# A nanobody against a DUF3846 domain-containing protein

Target, a DUF3846 domain-containing protein: MSTTCTALVIPARLGDALKTVALEATTNTLQQLVGGHLESVSRGDWHVYLNAEGHLMNLPANIRAAQLIREAGLDLSDAARGTAVFLGRTERGGEADVPEHLLRRAAEMFGSPLAA

Starting nanobody: QVQLVESGGGLVQAGGSLRLSCAVSGRTSSIGIMGWFRQAPGKEREFVAGIFWNANATYVADSAKGRFTISRDNAKNSVYLQMDSLKPEDTALYYCAASRFSNIAIIDDEGAYGYWGQGTQVTVSS

This is the structural model for those sequences.
Amino acid sequence: MSTTCTALVIPARLGDALKTVALEATTNTLQQLVGGHLESVSRGDWHVYLNAEGHLMNLPANIRAAQLIREAGLDLSDAARGTAVFLGRTERGGEADVPEHLLRRAAEMFGSPLAA
Amino acid sequence: QVQLVESGGGLVQAGGSLRLSCAVSGRTSSIGIMGWFRQAPGKEREFVAGIFWNANATYVADSAKGRFTISRDNAKNSVYLQMDSLKPEDTALYYCAASRFSNIAIIDDEGAYGYWGQGTQVTVSS
Repeated sequence: MSTTCTALVIPARLGDALKTVALEATTNTLQQLVGGHLESVSRGDWHVYLNAEGHLMNLPANIRAAQLIREAGLDLSDAARGTAVFLGRTERGGEADVPEHLLRRAAEMFGSPLAA
Repeated sequence: QVQLVESGGGLVQAGGSLRLSCAVSGRTSSIGIMGWFRQAPGKEREFVAGIFWNANATYVADSAKGRFTISRDNAKNSVYLQMDSLKPEDTALYYCAASRFSNIAIIDDEGAYGYWGQGTQVTVSS
């Protein structure tokens, strides 16, 4: 059975609130959220899914997602487009709940109340 | 094009549970997201929970998080709201709604929902 994870979802439009979403982290579910084929970037105990074709589809830049990713030392400002889905990453590379430290940092940076 | 019929409402004591059902019929291929909303007397309608029609992703309003669970059964074209640990402030008319958009940003936006049921009453006594 697939396990439900809590993801941090950051929509690209600044007026759209960050959401914590309960999901089964299957390819289909993640593709529905990002609106297309997946690409991912991993850092430590978390990773983020993005639309692999975001540039070709002319998706809007996701400034908040790019800033959060930059906290981990990676500049994706041109590549982070459309909805971004952040999840936790197990020691073996599997899916887990988004870490609390990432939720807290996002709240600090963007002023959004996030559900725990 | 899409018709929604809620059922399962009723009177329940505080601390109790109810399961609401929403039967979906018509052109279900046009549905992206389903949602439950509620309206208490004298208050504006508010979002309770939402689910993607074609993915296993859900979002629950803060007031219901940890107590309410939204689910669906595609074989029965039905969406459910399991309500546990009910409180008197949960008393409201509960609506099932459908949106053609599959976008997490609008899952809690009443204006994005084009199809609505007639509602089912939930009354929680102290």

The site spanned a target strand (Lys19 to Leu23), neighbouring Val9, nearby loops and a helix bearing Asn28, Thr29, Gln32 and Leu33. The binder's CDR2 ran along the strand and met the helix, while CDR3 gathered around target Lys19.

All structures and outcomes here were computed, not measured. Numbering is sequential along each chain, not by antibody convention. Substitutions were always in the binder, and each variant was compared with the incumbent, the best design so far.

## The target strand and Lys19

With Thr58Phe and Ile104Tyr, the binder was predicted to bind far less readily. Thr58 had made a backbone hydrogen bond with target Ala22, and Ile104 had rested on target Val9, Lys19, Val21 and Leu33. The variant had no reliable pose. Tyrosine may have been too bulky for that largely hydrophobic patch.

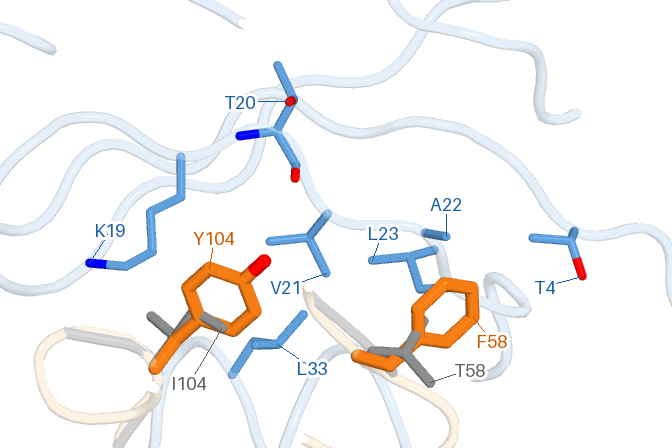
Thr58Phe and Ile104Tyr on the incumbent's pose near target Val21, Ala22 and Leu33, with old side chains gray, new ones orange and target residues blue. These views use one predicted model apiece and draw its polar contacts as dashes; the text follows the consensus of the predictions, so the two can differ.

Consider Ala57Pro with Asp108Glu, which greatly worsened predicted binding. Ala57 had only grazed the target, whereas Asp108 had formed a salt bridge with target Lys19. No dependable complex emerged. Proline could have distorted the CDR2 backbone, or the longer glutamate could have misplaced the charge.

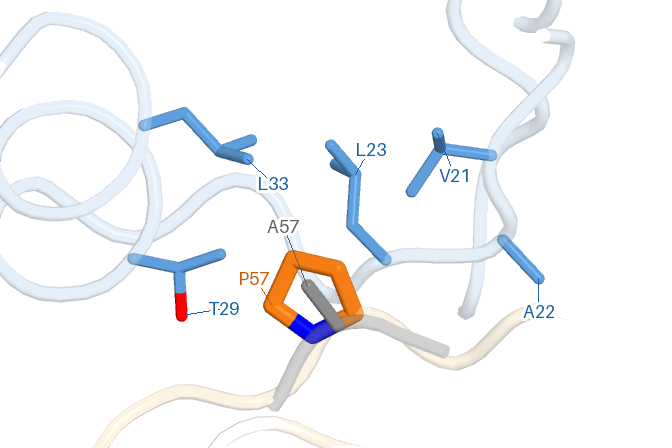
Ala57Pro on the incumbent's pose, near target Val21, Leu23 and Thr29.

The binder was changed by Asn56Phe and Tyr59Lys, and severe impairment was predicted. Asn56 had hydrogen-bonded to target Glu24 and Thr29, and Tyr59 had lain against target Lys19. The new arrangement was uncertain, but a lysine there might have repelled Lys19.

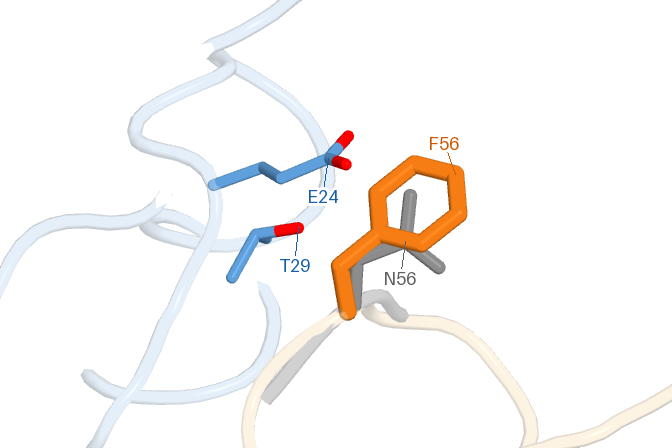
Asn56Phe on the incumbent's pose, beside target Glu24 and Thr29.

In a word, the prediction for Thr58Tyr with Tyr59Arg was worse. Neither the backbone bond to target Ala22 nor the packing on target Lys19 could be confirmed. Arginine again brought positive charge toward that lysine, a plausible but unisolated cost.

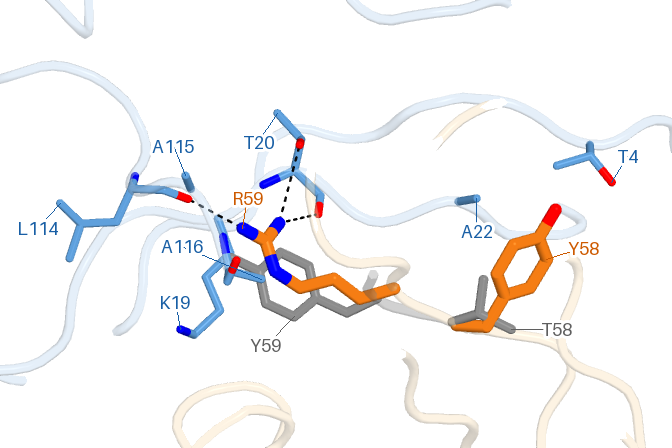
Thr58Tyr and Tyr59Arg near target Lys19, Thr20 and Ala22.

The binder bearing Ile107Leu and Asp108Asn fell far below the incumbent in predicted binding. Both original residues had touched target Lys19, and the variant could not be placed with confidence. Asparagine resembles aspartate but lacks its charge, so losing the salt bridge was a likely contributor.

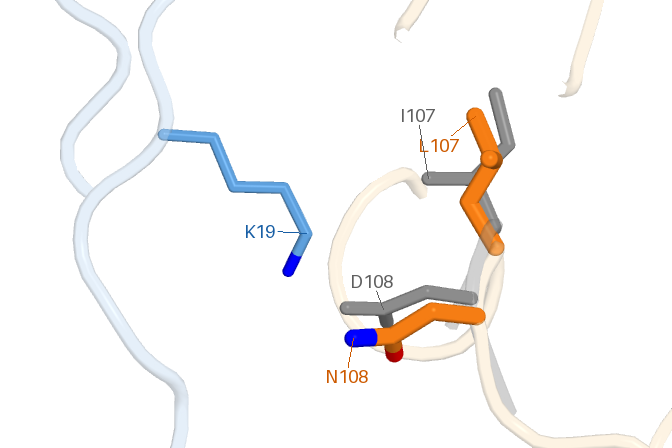
Ile107Leu and Asp108Asn on the incumbent's pose, beside target Lys19.

Given Asn56Gly and Tyr59Leu, the binder was expected to engage the target much less readily. Glycine removed the side chain that had met target Glu24, and leucine replaced the ring against target Lys19. The pose was unresolved; a looser backbone or poorer packing might have been responsible.

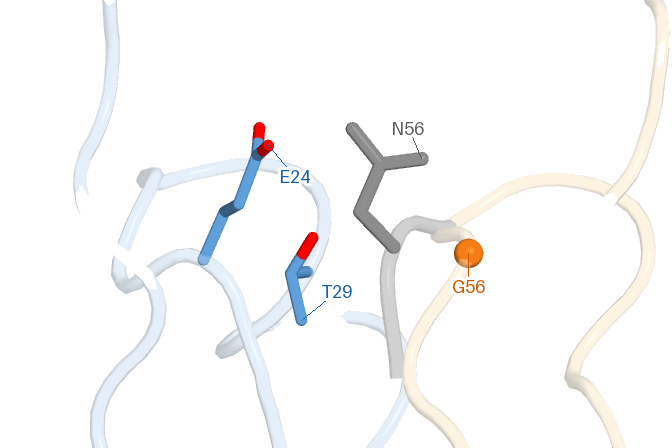
Asn56Gly on the incumbent's pose, beside target Glu24 and Thr29.

Next came Tyr59Thr with Ile104Gln, which sharply weakened computed binding. No trustworthy pose was found. Threonine offered less surface to target Lys19, while glutamine brought a polar amide to target Val9, Val21 and Leu33, which could not repay the cost of stripping away its water.

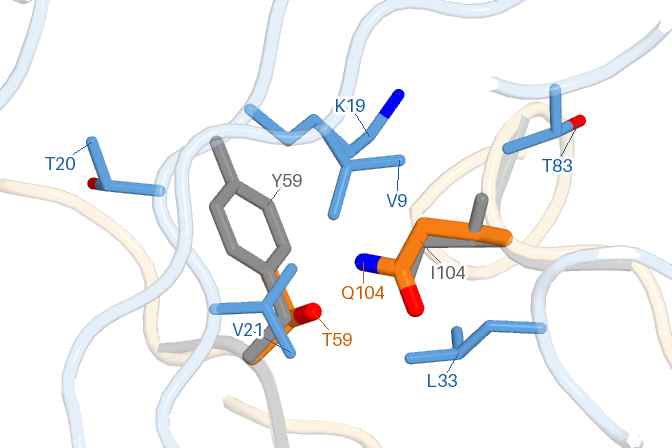
Tyr59Thr and Ile104Gln on the incumbent's pose, near target Val9, Lys19, Val21 and Leu33.

Ala57Lys and Thr58Lys were introduced together, and a large predicted impairment followed. The earlier backbone pairing with target Ala22 could no longer be established. Ala57 had sat near target Val21 and Leu23, probably poor surroundings for a long, charged side chain.

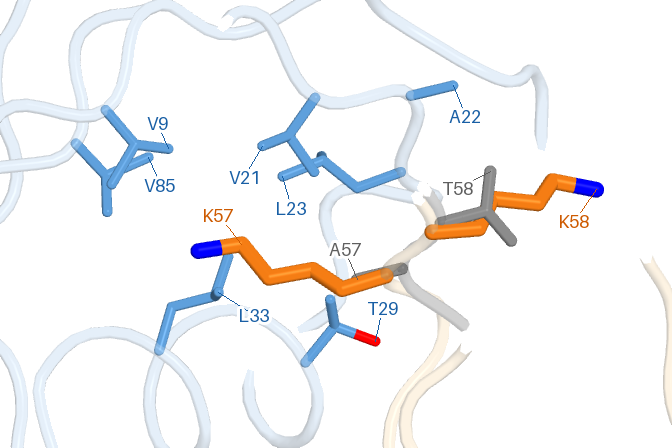
Ala57Lys and Thr58Lys on the incumbent's pose, near target Val21, Ala22 and Leu23.

## CDR2 between strand and helix

The computed verdict on Ala55Thr with Thr58Arg was much worse. Ala55 had nestled against target Thr29 and Gln32, and Thr58 had paired with the strand. Without a credible new pose, the contacts did not explain the loss.

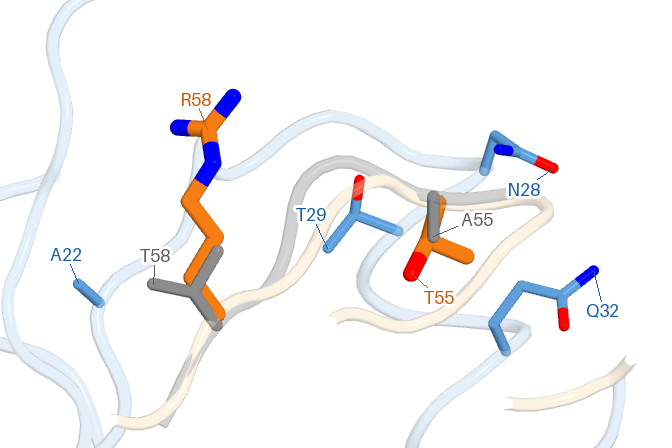
Ala55Thr and Thr58Arg on the incumbent's pose, near target Ala22, Thr29 and Gln32.

The variant carrying Ala57Phe and Tyr59Leu was predicted to underperform the incumbent by a wide margin, and its placement was unclear. Phenylalanine may have crowded the space by target Val21 and Leu23, while the ring against target Lys19 was again missing.

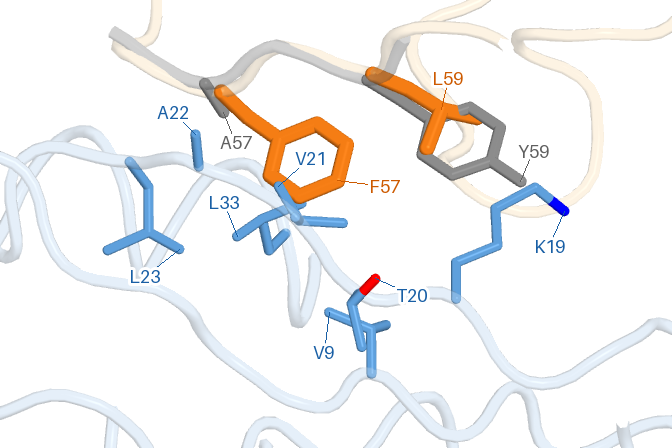
Ala57Phe and Tyr59Leu on the incumbent's pose, near target Lys19, Val21 and Leu23.

With Asn56Leu and Ser102Asn, modelled binding came far less readily. Leucine could not reproduce Asn56's side-chain hydrogen bonding, and asparagine enlarged a residue that had just brushed target Gln32. No firm pose showed which change mattered.

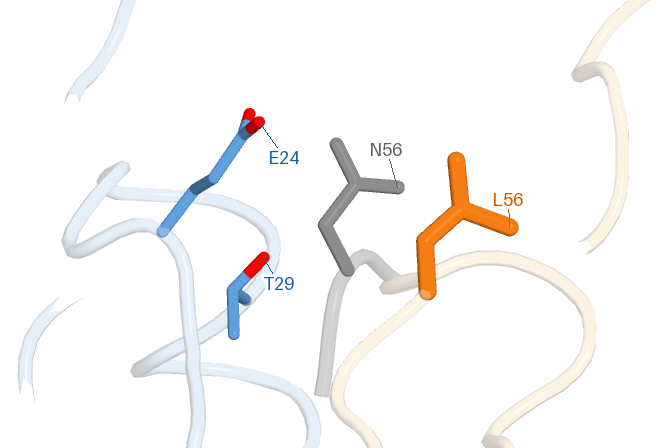
Asn56Leu on the incumbent's pose, beside target Glu24 and Thr29.

Take Phe52Val with Asn56Tyr, which made predicted binding far worse. Phe52 had covered target Gln32 and Leu33, and Asn56 had held target Glu24. The complex was poorly defined, but valine was probably too short to replace the ring against the helix.

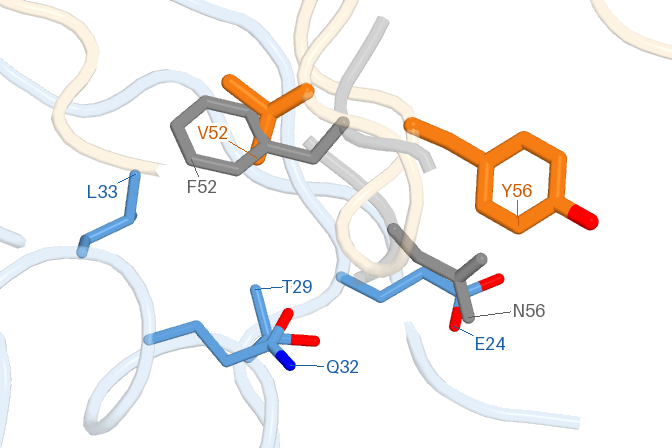
Phe52Val and Asn56Tyr near target Glu24, Thr29, Gln32 and Leu33.

The binder was altered by Ala55Val and Thr58Ser, and enhancement was predicted. Val55 kept alanine's contacts with target Thr29 and Gln32 and also reached Asn28, while Ser58 preserved the backbone bond to target Ala22. Binder Ser102 gained a hydrogen bond to Gln32, although binder Asn54 and Asn56 lost theirs to Asn28 and Thr29, respectively. Fuller packing on the helix may have outweighed those losses. This variant became the incumbent.

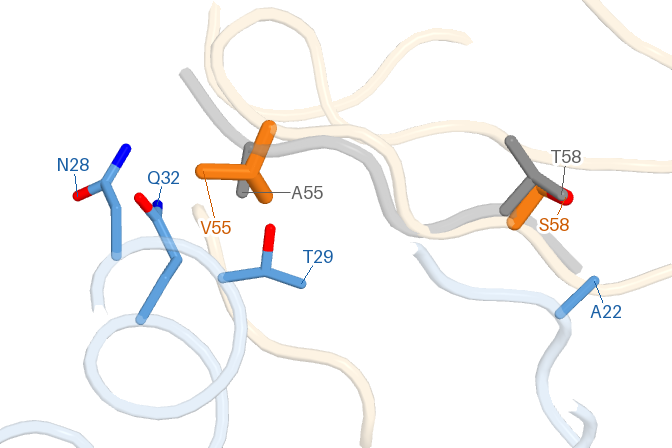
Ala55Val and Thr58Ser beside target Ala22, Asn28, Thr29 and Gln32.

## The edges of the interface

Summed up in a word, Ile33Leu with Ile106Ser was predicted to be better. Neither binder position, in CDR1 and CDR3 respectively, touched the target steadily before or after. Elsewhere, binder Ser102 added a backbone hydrogen bond to target Gln32, while binder Ala105 lost its packing on target Pro11 and its bond to Lys19. CDR3 may have resettled, but the contacts did not clearly explain the gain. Both substitutions were carried forward.

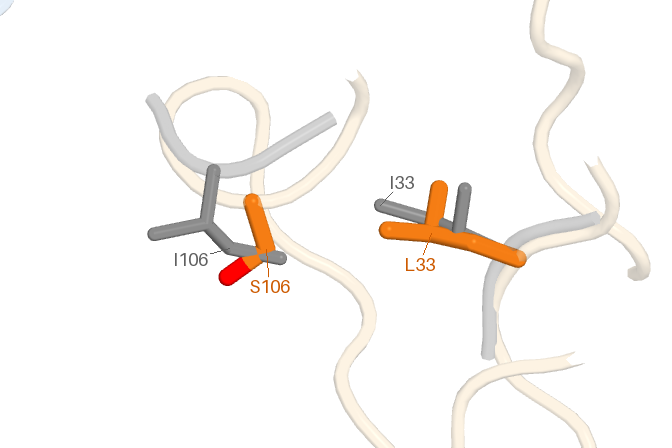
Ile33Leu and Ile106Ser, with no target residue close enough to be drawn.

The binder bearing Ser58Met and Gly111Ser outperformed the incumbent in predicted binding. Met58 retained the backbone bond to target Ala22 and added packing against it, plausibly because its flexible, nonpolar chain could lie across that small residue. Position 111 made no steady target contact either way, though an indirect contribution remained possible. This became the new incumbent.

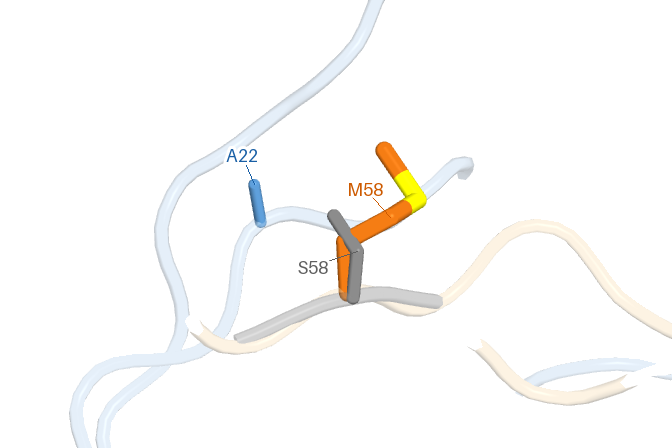
Ser58Met beside target Ala22.

Carrying Asn56Leu and Ser102Gly, the binder was predicted to bind about as before. Leu56 kept the backbone bond and packing with target Glu24, and Gly102 kept the backbone bond to target Gln32. Both lost their side-chain hydrogen bonds, which therefore seemed dispensable here. Leu56's earlier poor showing may have reflected its partner Asn102 or the older background. The incumbent stayed.

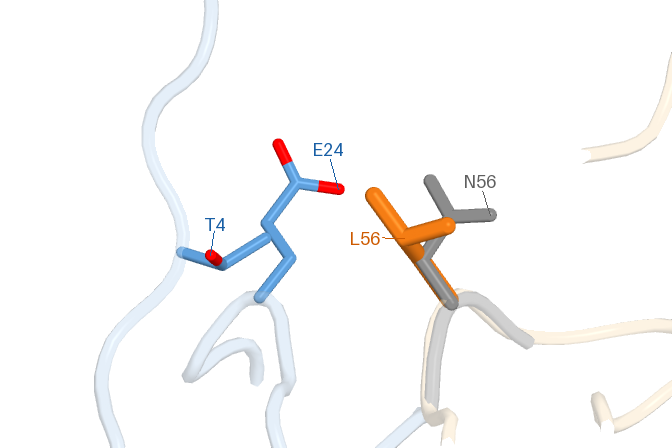
Asn56Leu beside target Thr4 and Glu24.

Consider Met58Lys with Ala105Glu, which markedly worsened expected binding. Lys58 kept methionine's contacts with target Ala22. Glu105 still touched target Asp16, and added packing on target Pro11 and a hydrogen bond to target Thr83, but brought its negative charge close to Asp16. Binder Asp108 also stopped packing on target Lys19. Repulsion plausibly outweighed the new contacts, although Lys58 could have contributed. Neither substitution was kept.

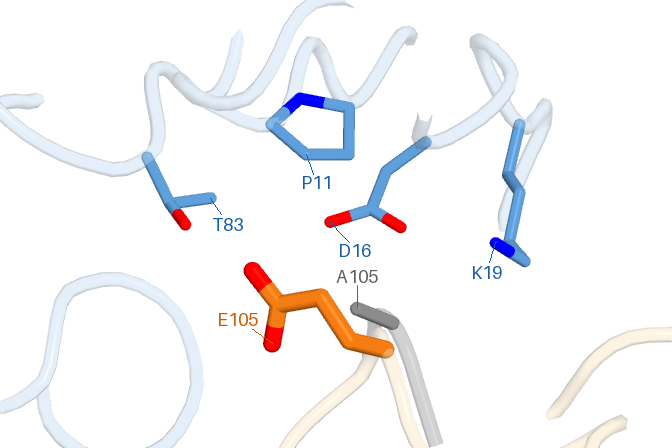
Ala105Glu among target Pro11, Asp16, Lys19 and Thr83.

## What this target wants from a binder

The best design carried Ile33Leu, Ala55Val, Thr58Met, Ile106Ser and Gly111Ser. It had a confidently modelled interface and was predicted to bind far better than the start.

Final nanobody: QVQLVESGGGLVQAGGSLRLSCAVSGRTSSIGLMGWFRQAPGKEREFVAGIFWNVNAMYVADSAKGRFTISRDNAKNSVYLQMDSLKPEDTALYYCAASRFSNIASIDDESAYGYWGQGTQVTVSS

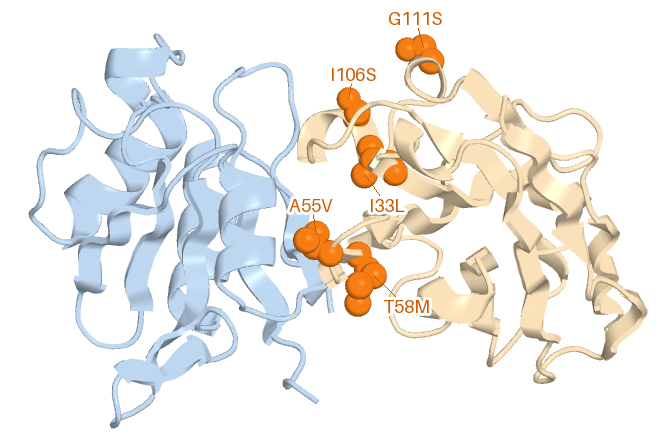
The final complex, with the target pale blue, the binder pale orange and side chains that differ from the start as orange spheres.

Because substitutions came in pairs, individual preferences remained inferences. The predictions favored a CDR2 whose backbone paired with target Glu24 and Ala22 through positions 56 and 58, with a small Ala57 between them and methionine at 58. Against the target helix, they favored aromatic Phe52, compact nonpolar Val55 and a small residue at 102 bonding to Gln32.

The favored designs also kept hydrophobic Ile104 on target Val9, Val21 and Leu33, and framework Lys65 hydrogen-bonded to target Thr20. They surrounded target Lys19 with Tyr59, Ile107 and negatively charged Asp108.

The predictions argued against proline or bulk at 57, aromatic or basic residues at 58, replacement of Tyr59, polar or larger residues at 104, and an acid at 105 beside target Asp16.